# A nanobody against Cmr5, substitution by substitution

Let's begin with a phenylalanine. It sits on a helix of our target, the CRISPR type III-B/RAMP module-associated protein Cmr5 from Bacteroidota, in a hydrophobic patch bordered by acidic side chains.

Here is the target: MVTEEEKEEISKKVSFDFEKLKGFISENEDFVKKDASAGIFSLGVLVHLVFSMQQANLGSTPFEKKLKGLHIASRDVERIYTEAVEKINQYSYQNTYKDLREFIADKLSTHKKEIEKMSNQEISFNFVCGLELGRKFKS

And here is our starting nanobody: QVQLQESGGGLVQAGGSLRLSCAASGNISSIKGMGWYRQAPGKEREFVAGIGRRFTVYADSVKGRFTISRDNAKNTVYLQMNSLKPEDTAVYYCAALVSDDKGDYWGQGTQVTVSS

Here is the predicted structure of the unmutated complex.
């Protein structure tokens, strides 16, 4: 049985503040200046939120286990996005992360050719930084 | 072209400290960020810490124990590792993110072994 304190703690874990993410991108234009890089970084943030949802609702992170250790290449980006969105829908969080999801989708579709040319290291670094910094962008 | 050389690895007792260094040479101005990864035997390489111009980032498993820093005069990034655990045993690799380059830039790796 989930107490009110437990419900409030879960809400904090899965919260997201898009203005904080936009502020970070603005402050770090040298790192995420390319719209492709901002999209991949933000995808890392979205995946962090999926890990938070799973931990809060299941007590475990099966999507994280699937991705942990994965070297991210350009061919993986669209698949990771699709899988993350499917998880968000399964937990009924589609409205909570709508602006983030749409921002990512726009960047990934608009800059698909650029992403295909990016090195695995550039993609992986942007993605993992988003993943590990994701909690900075919670409400 | 960027070259990375790690140093500072070794054997240390649990609870101890080590400082790793990664010296960069070549086209330094093209480096947008640097980071540390590690790979234990039989496991996949995992992210440890990263540093950009205005941020640092850490994997949850090392947060509070490891500190990444930069000395721009020496073109060197450091990883100060405190409160080391046997689970930190791995080959540690330095990586550089280089602008307008499709290549991957890794150092040769430096072994860190933490004994109980």
């Amino acid at each position: 049985m989930v107490t009110e304190e437990e419900k409030e703690e879960i809400s904090k874990k899965v919260s997201f503040d898009f203005e904080k993410l936009k502020g970070f991108i603005s402050e770090n234009e040298d790192f995420v200046k390319k719209d492709a890089s901002a999209g991949i970084f933000s995808l890392g943030v979205l995946v962090h939120l999926v890990f938070s949802m799973q931990q809060a609702n299941l007590g475990s992170t099966p999507f994280e286990k699937k991705l942990k250790g994965l070297h991210i290449a350009s061919r993986d980006v669209e698949r990771i996005y699709t899988e993350a969105v499917e998880k968000i829908n399964q937990y009924s969080y589609q409205n909570t992360y709508k602006d983030l999801r749409e921002f990512i989708a726009d960047k990934l579709s608009t800059h698909k050719k650029e992403i295909e040319k990016m090195s695995n290291q550039e993609i992986s670094f942007n993605f993992v930084c988003g993943l590990e910094l994701g909690r900075k962008f919670k409400s | 072209q960027v070259q990375l050389q790690e140093s500072g690895g070794g054997l240390v007792q649990a609870g101890g400290s080590l400082r790793l260094s990664c010296a960069a040479s070549g086209n330094i101005s093209s480096i947008k960020g640097m980071g540390w990864y590690r790979q234990a035997p039989g496991k996949e390489r995992e992210f440890v810490a990263g540093i950009g111009r205005r941020f640092t980032v850490y994997a949850d498993s090392v947060k509070g124990r490891f500190t990444i820093s930069r000395d721009n005069a020496k073109n060197t990034v450091y990883l100060q590792m405190n409160s080391l655990k046997p689970e930190d045993t791995a080959v540690y690799y330095c990586a550089a993110l280089v602008s307008d380059d499709k290549g991957d830039y890794w150092g040769q790796g430096t072994q860190v072994t933490v004994s109980s």

Numbering runs sequentially along each chain, not by an antibody scheme. That phenylalanine is the target's Phe31, touched at the start by the binder's Phe55 and Leu97. Every structure and outcome here is computed, and none has been confirmed by experiment. Each round changes the best design so far, which we call the baseline.

## Round 1: G33A and D104S

The G33A, D104S variant is predicted to be a stronger binder than the start. In CDR1, glycine had no steady contact, whereas Ala33 rests its methyl against the target's Phe125, a plausible hydrophobic gain. In CDR3, Ser104 loses the aspartate's hydrogen bond to the target's Gln121 backbone, while the backbone of binder Ala96 gains one to that glutamine. Both substitutions carry forward.

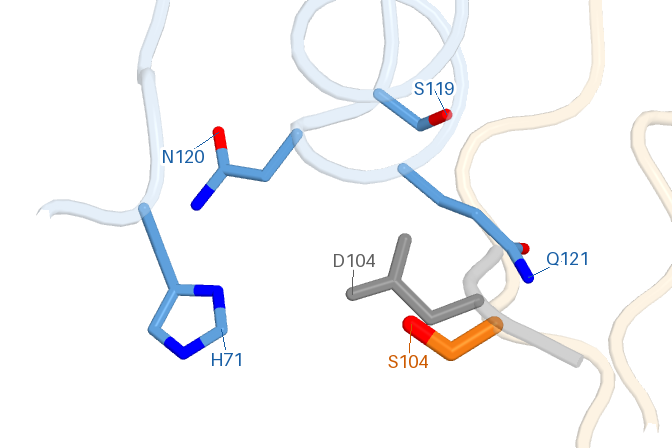
D104S near the target's Ser119, Asn120 and Gln121, with the old side chain gray, the new one orange and target residues blue. Each close-up shows one of several predicted models, with close polar atoms joined by dashes; only those that persist from model to model count as bonds in the text.

## Round 2: R53L and G103A

Predicted affinity following R53L and G103A turns out far lower, and the complex cannot be modelled with confidence. Arg53 in CDR2 formed a salt bridge with the target's Asp30, which leucine cannot do. Gly103 in CDR3 only brushed the target. I suspect the lost charge, but the pair isn't separated.

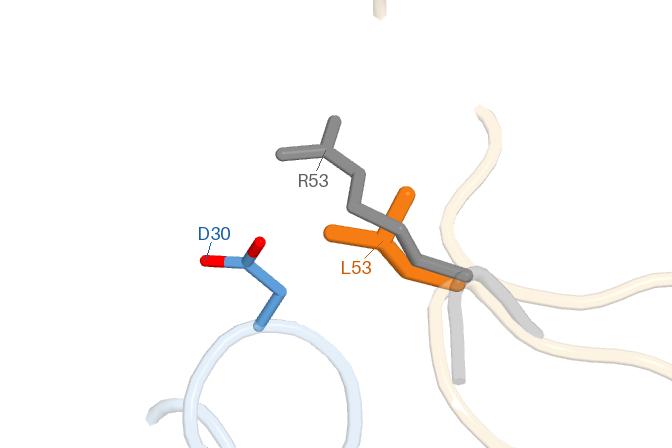
R53L beside the target's Asp30.

## Round 3: F55I and K102D

Given F55I and K102D, the binder is expected to engage the target much less readily, with no reliable placement. Phe55 in CDR2 lay against the target's Phe24 and Phe31. Lys102 in CDR3 hydrogen-bonded to the backbone of the target's Glu116 and Lys117. Losing the ring or reversing the charge could each be costly.

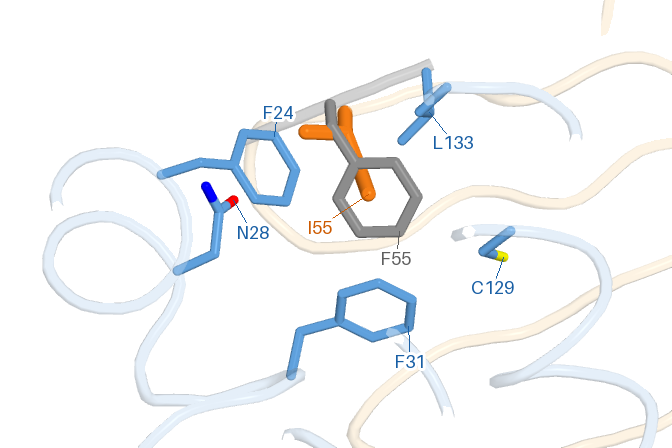
F55I among the target's Phe24, Phe31 and Leu133.

## Round 4: R53K and F55I

What R53K and F55I do to predicted binding is reduce it sharply. Lys53 still touches the target's Asp30, but without the salt bridge. Ile55 still reaches the target's Phe24 and Phe31, while binder Leu97 loses Phe31. Keeping the charge and hydrophobicity is apparently not enough, so shape may matter.

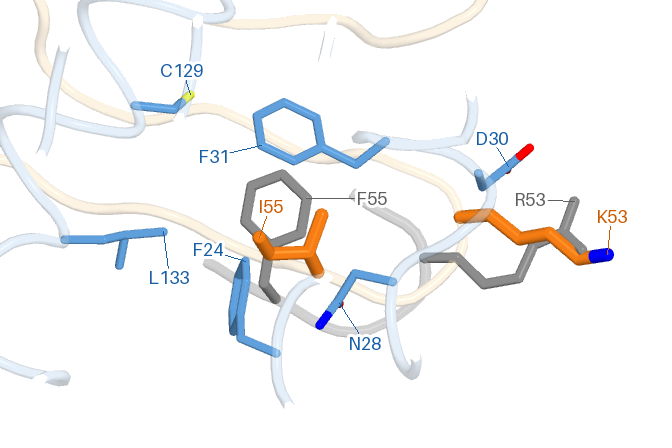
F55I and R53K with the target's Phe24, Asp30 and Phe31.

## Round 5: D101S and S104D

When D101S and S104D are introduced, the modelled complex is tighter. The restored Asp104 regains its packing and hydrogen bond with the target's Gln121, and binder Ala96 gives up its own bond. Ser101 removes a negative charge from CDR3 and grazes the target's acidic Glu122. Either could help, and both join the baseline.

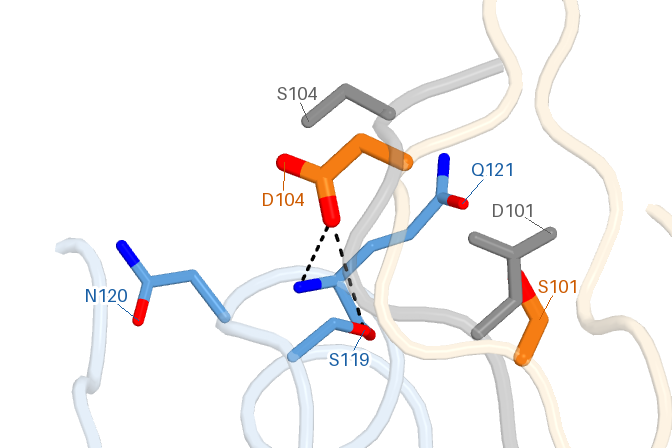
S104D and D101S with the target's Ser119, Asn120 and Gln121.

## Round 6: A96M and D104E

The binder bearing A96M and D104E is predicted to perform like the baseline. Glu104 preserves the packing and backbone hydrogen bond at the target's Gln121, which Met96, like alanine, hardly meets. The extra length seems to buy nothing, and we keep neither.

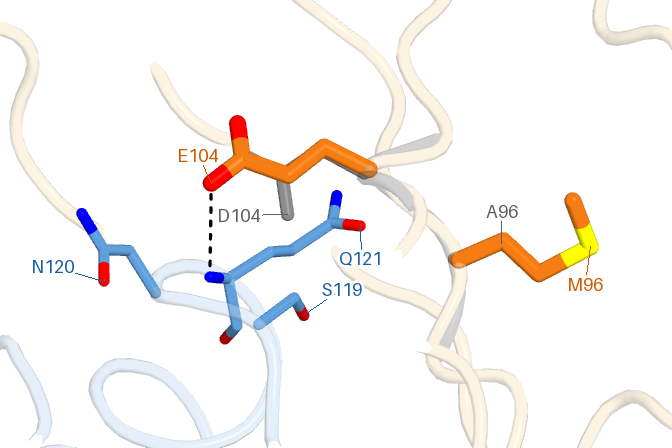
D104E and A96M near the target's Ser119, Asn120 and Gln121.

## Round 7: G50F and S101R

The G50F, S101R variant is predicted to be a far weaker binder. Phe50 in CDR2 adds packing on the target's Phe125 and Cys129, and Arg101 forms a salt bridge with its Glu122. But binder Lys32 loses its own bridge to that glutamate, binder Ala33 loses target Phe31, and framework Phe47 loses target Glu132. The added bulk may displace a better arrangement.

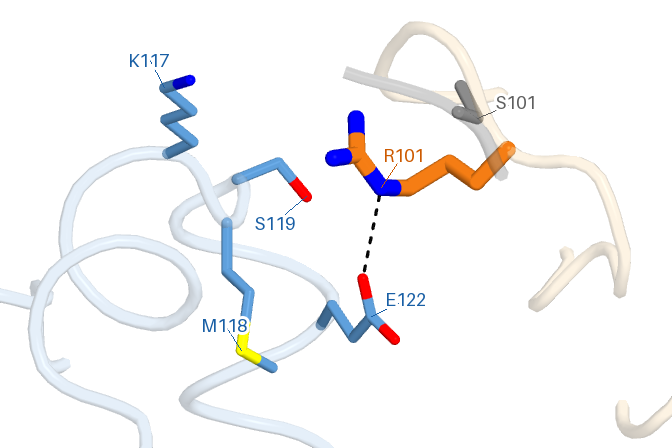
S101R beside the target's Lys117, Ser119 and Glu122.

## Round 8: R54H and A95H

Computed affinity following R54H and A95H turns out lower. Both positions were marginal contacts; now His54 in CDR2 leans on the target's Glu27, and His95 in CDR3 on its Phe125. Binder Tyr105, however, loses its backbone hydrogen bond to the target's Gln121, which may outweigh the new packing.

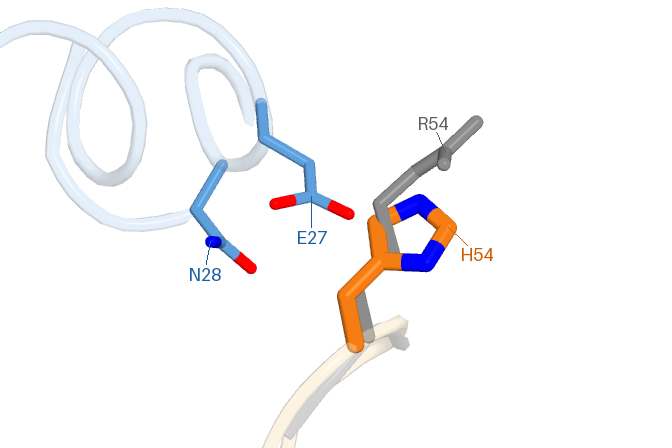
R54H beside the target's Glu27 and Asn28.

## Round 9: R54G and L97R

With R54G and L97R, the binder is expected to bind much less readily, and its position is uncertain. Arg54 only skimmed the target, but Leu97 in CDR3 sat against its Phe31, Glu122 and Phe125. Placing a charge between two aromatic rings is the likelier problem, though glycine could also loosen CDR2.

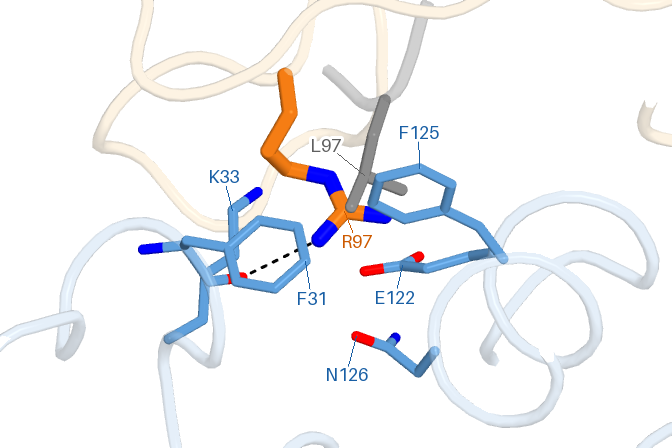
L97R among the target's Phe31, Glu122 and Phe125.

## Round 10: V57K and K102T

V57K and K102T reduce predicted binding greatly, leaving no trustworthy model of the complex. Val57 in CDR2 nestled against the target's Cys129, Glu132 and Leu133, while Lys102 makes little contact in this baseline. A long, charged lysine probably suits that largely nonpolar spot poorly.

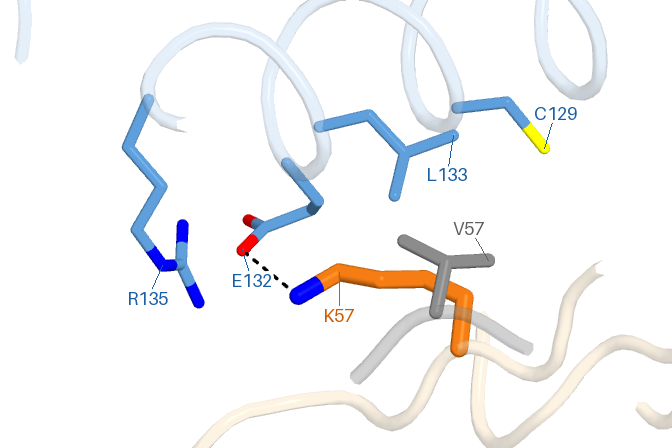
V57K near the target's Cys129, Glu132 and Leu133.

## Round 11: K32N and F55Y

When K32N and F55Y are introduced, the modelled complex is far weaker. Lys32 in CDR1 touched the target's Asp30 and Phe31 and paired with its Glu122; asparagine merely grazes Asp30. Tyr55 keeps the target's Phe31 but loses Phe24, perhaps because the hydroxyl fits badly. Binder Ala33 and Leu97 also lose that Phe31.

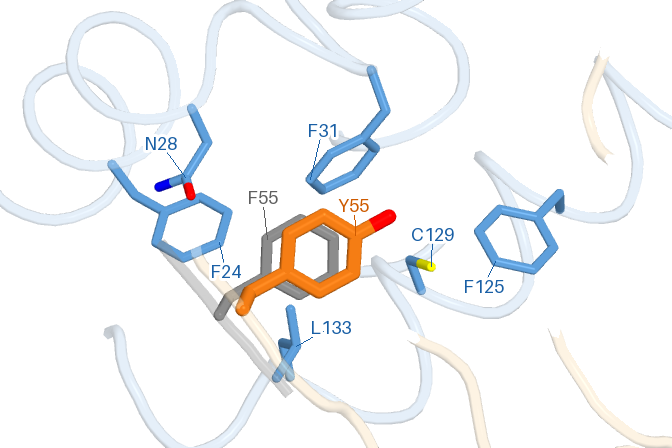
F55Y among the target's Phe24, Phe31 and Phe125.

## Round 12: F55G and D104H

The binder bearing F55G and D104H is predicted to fall far short of the baseline, with no dependable binding position. Glycine removes the ring that met the target's Phe24 and Phe31, and histidine replaces the aspartate bonded to its Gln121. Since serine lost that bond in a successful round, I suspect the ring more.

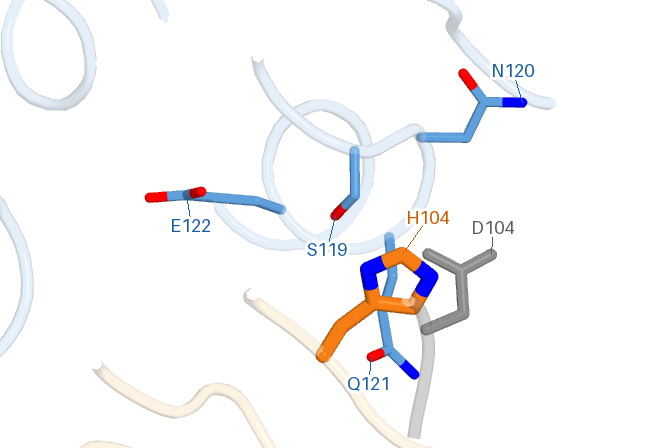
D104H, laid onto the earlier design's pose, near the target's Asn120, Gln121 and Glu122.

## Round 13: R54E and F55Y

The R54E, F55Y variant is predicted to be a much weaker binder. Tyr55 again misses the target's Phe24, and binder Lys32 loses its salt bridge to target Glu122. Glu54 makes little contact but brings negative charge toward an acidic helix. The repeat casts suspicion on tyrosine without isolating it.

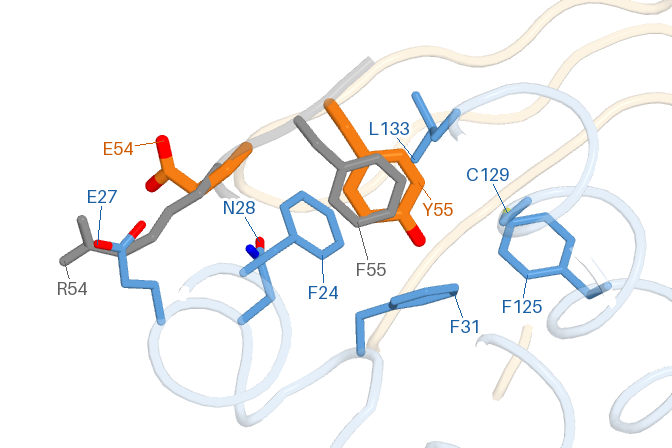
F55Y and R54E with the target's Phe24, Glu27, Asn28 and Phe31.

## Round 14: K32R and L97I

Predicted affinity following K32R and L97I turns out higher. Ile97 keeps the target's Glu122 and Phe125 and trades its Phe31 for Gln121. Arg32 gives up the lysine's contacts, including the salt bridge, and lies against the target's Lys33, a like charge. These contacts don't readily explain the gain. Both substitutions enter the baseline.

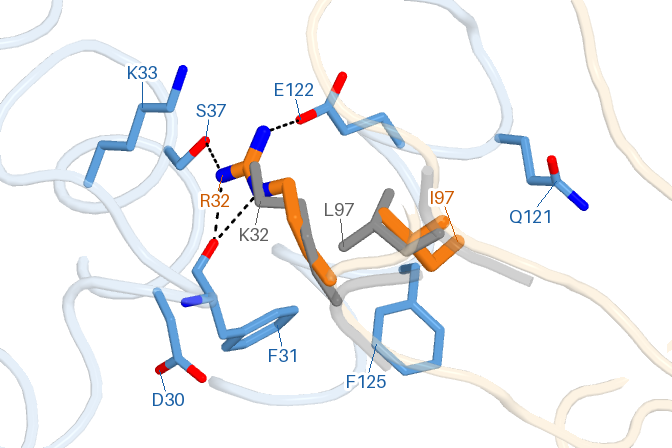
K32R and L97I with the target's Lys33, Gln121, Glu122 and Phe125.

## Round 15: V57H and D100Y

Carrying V57H and D100Y, the binder is expected to bind far less readily, and cannot be placed with confidence. Asp100 in CDR3 scarcely reached the target's Lys33, whereas Val57 fitted against its Cys129, Glu132 and Leu133. As with lysine, a larger, polar residue at 57 may be the trouble.

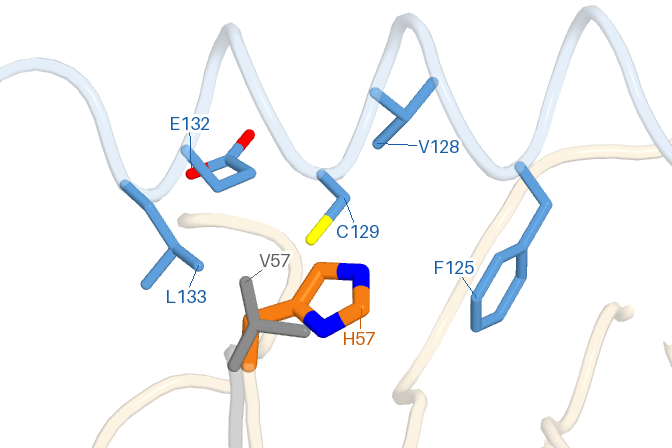
V57H near the target's Cys129, Glu132 and Leu133.

## Round 16: V98I and D100G

What V98I and D100G do to predicted binding is essentially nothing. In CDR3, Ile98 stays at the fringe of the target's Glu122, as valine did. Gly100 adds a backbone hydrogen bond to that glutamate, with no evident net benefit. The baseline stands.

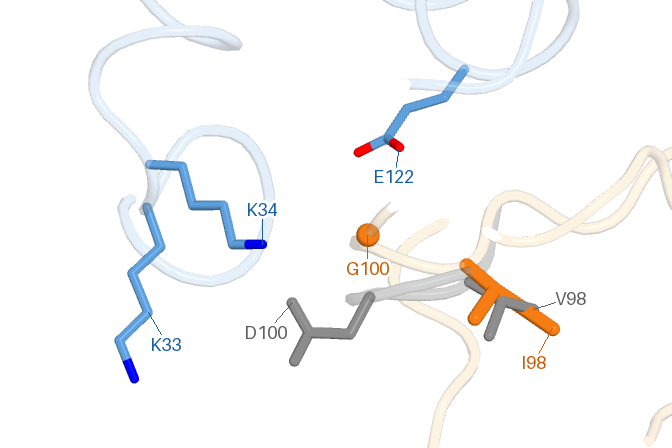
D100G and V98I near the target's Lys33, Lys34 and Glu122.

## Round 17: F55W and K102Q

When F55W and K102Q are introduced, the modelled complex is weaker. Trp55 spreads across the target's Asn28, Phe31, Phe125 and Cys129 but loses Phe24, and binder Val57 loses that cysteine. Binder Arg32 gains the target's Asp30, while Gln102 stays as peripheral as lysine. The larger ring may crowd its neighbour.

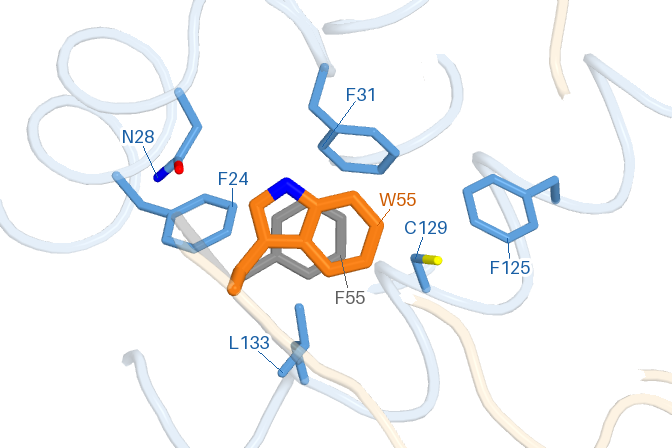
F55W among the target's Phe24, Phe31, Phe125 and Cys129.

## Round 18: K102Q and G103S

The binder bearing K102Q and G103S is predicted to match the baseline, so neither is kept. Both CDR3 positions only skim the target around its Ser119, before and after. Because Gln102 is tolerated here, tryptophan probably caused the previous loss.

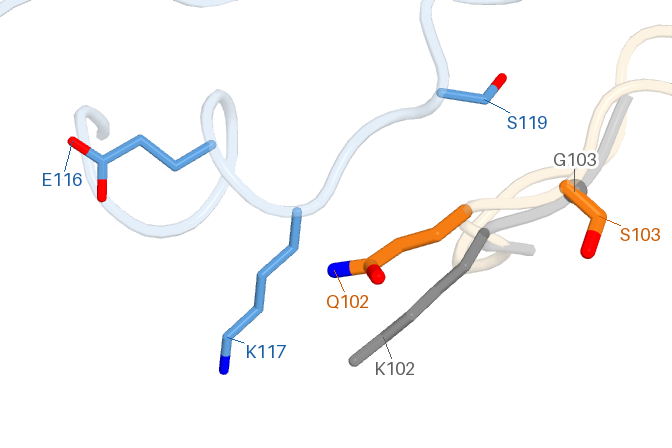
K102Q and G103S near the target's Glu116, Lys117 and Ser119.

## What this target wants

The best design comes from round 14 and differs from the start by K32R, G33A, L97I and D101S. It is predicted to bind far better than the start, with a confidently modelled interface.

Its sequence is: QVQLQESGGGLVQAGGSLRLSCAASGNISSIRAMGWYRQAPGKEREFVAGIGRRFTVYADSVKGRFTISRDNAKNTVYLQMNSLKPEDTAVYYCAAIVSDSKGDYWGQGTQVTVSS

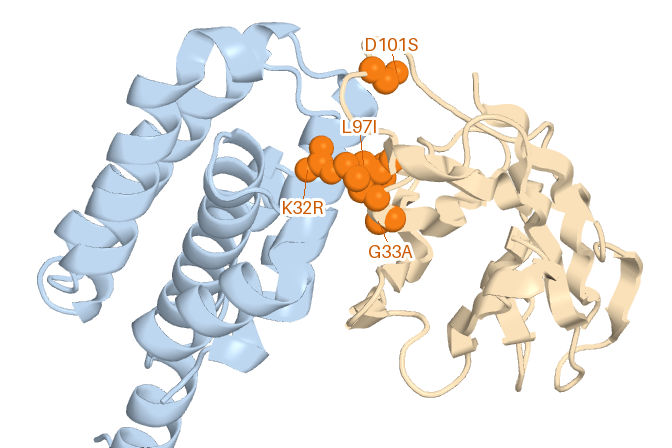
The final complex, with the target pale blue, the binder pale orange and side chains that differ from the start as orange spheres.

Remember that substitutions came in pairs, so individual preferences are inferences. The predictions favor a closely fitted hydrophobic centre. On the binder, that means phenylalanine at 55 against the target's Phe24 and Phe31, and compact valine at 57 against its Cys129 and Leu133. Alanine at 33 and isoleucine at 97 join framework Tyr37 and Phe47 around the target's Phe125.

At the edges, they favor arginine at 53 for the target's Asp30, and aspartate or glutamate at 104, with the backbone of binder Tyr105, to hold the target's Gln121. Arginine at 32 and serine at 101 accompany gains, for less certain reasons.

They disfavor replacing the binder's Phe55, even with another aromatic, putting charged or bulky polar groups at 57 or 97, and adding contacts that disturb those already in place.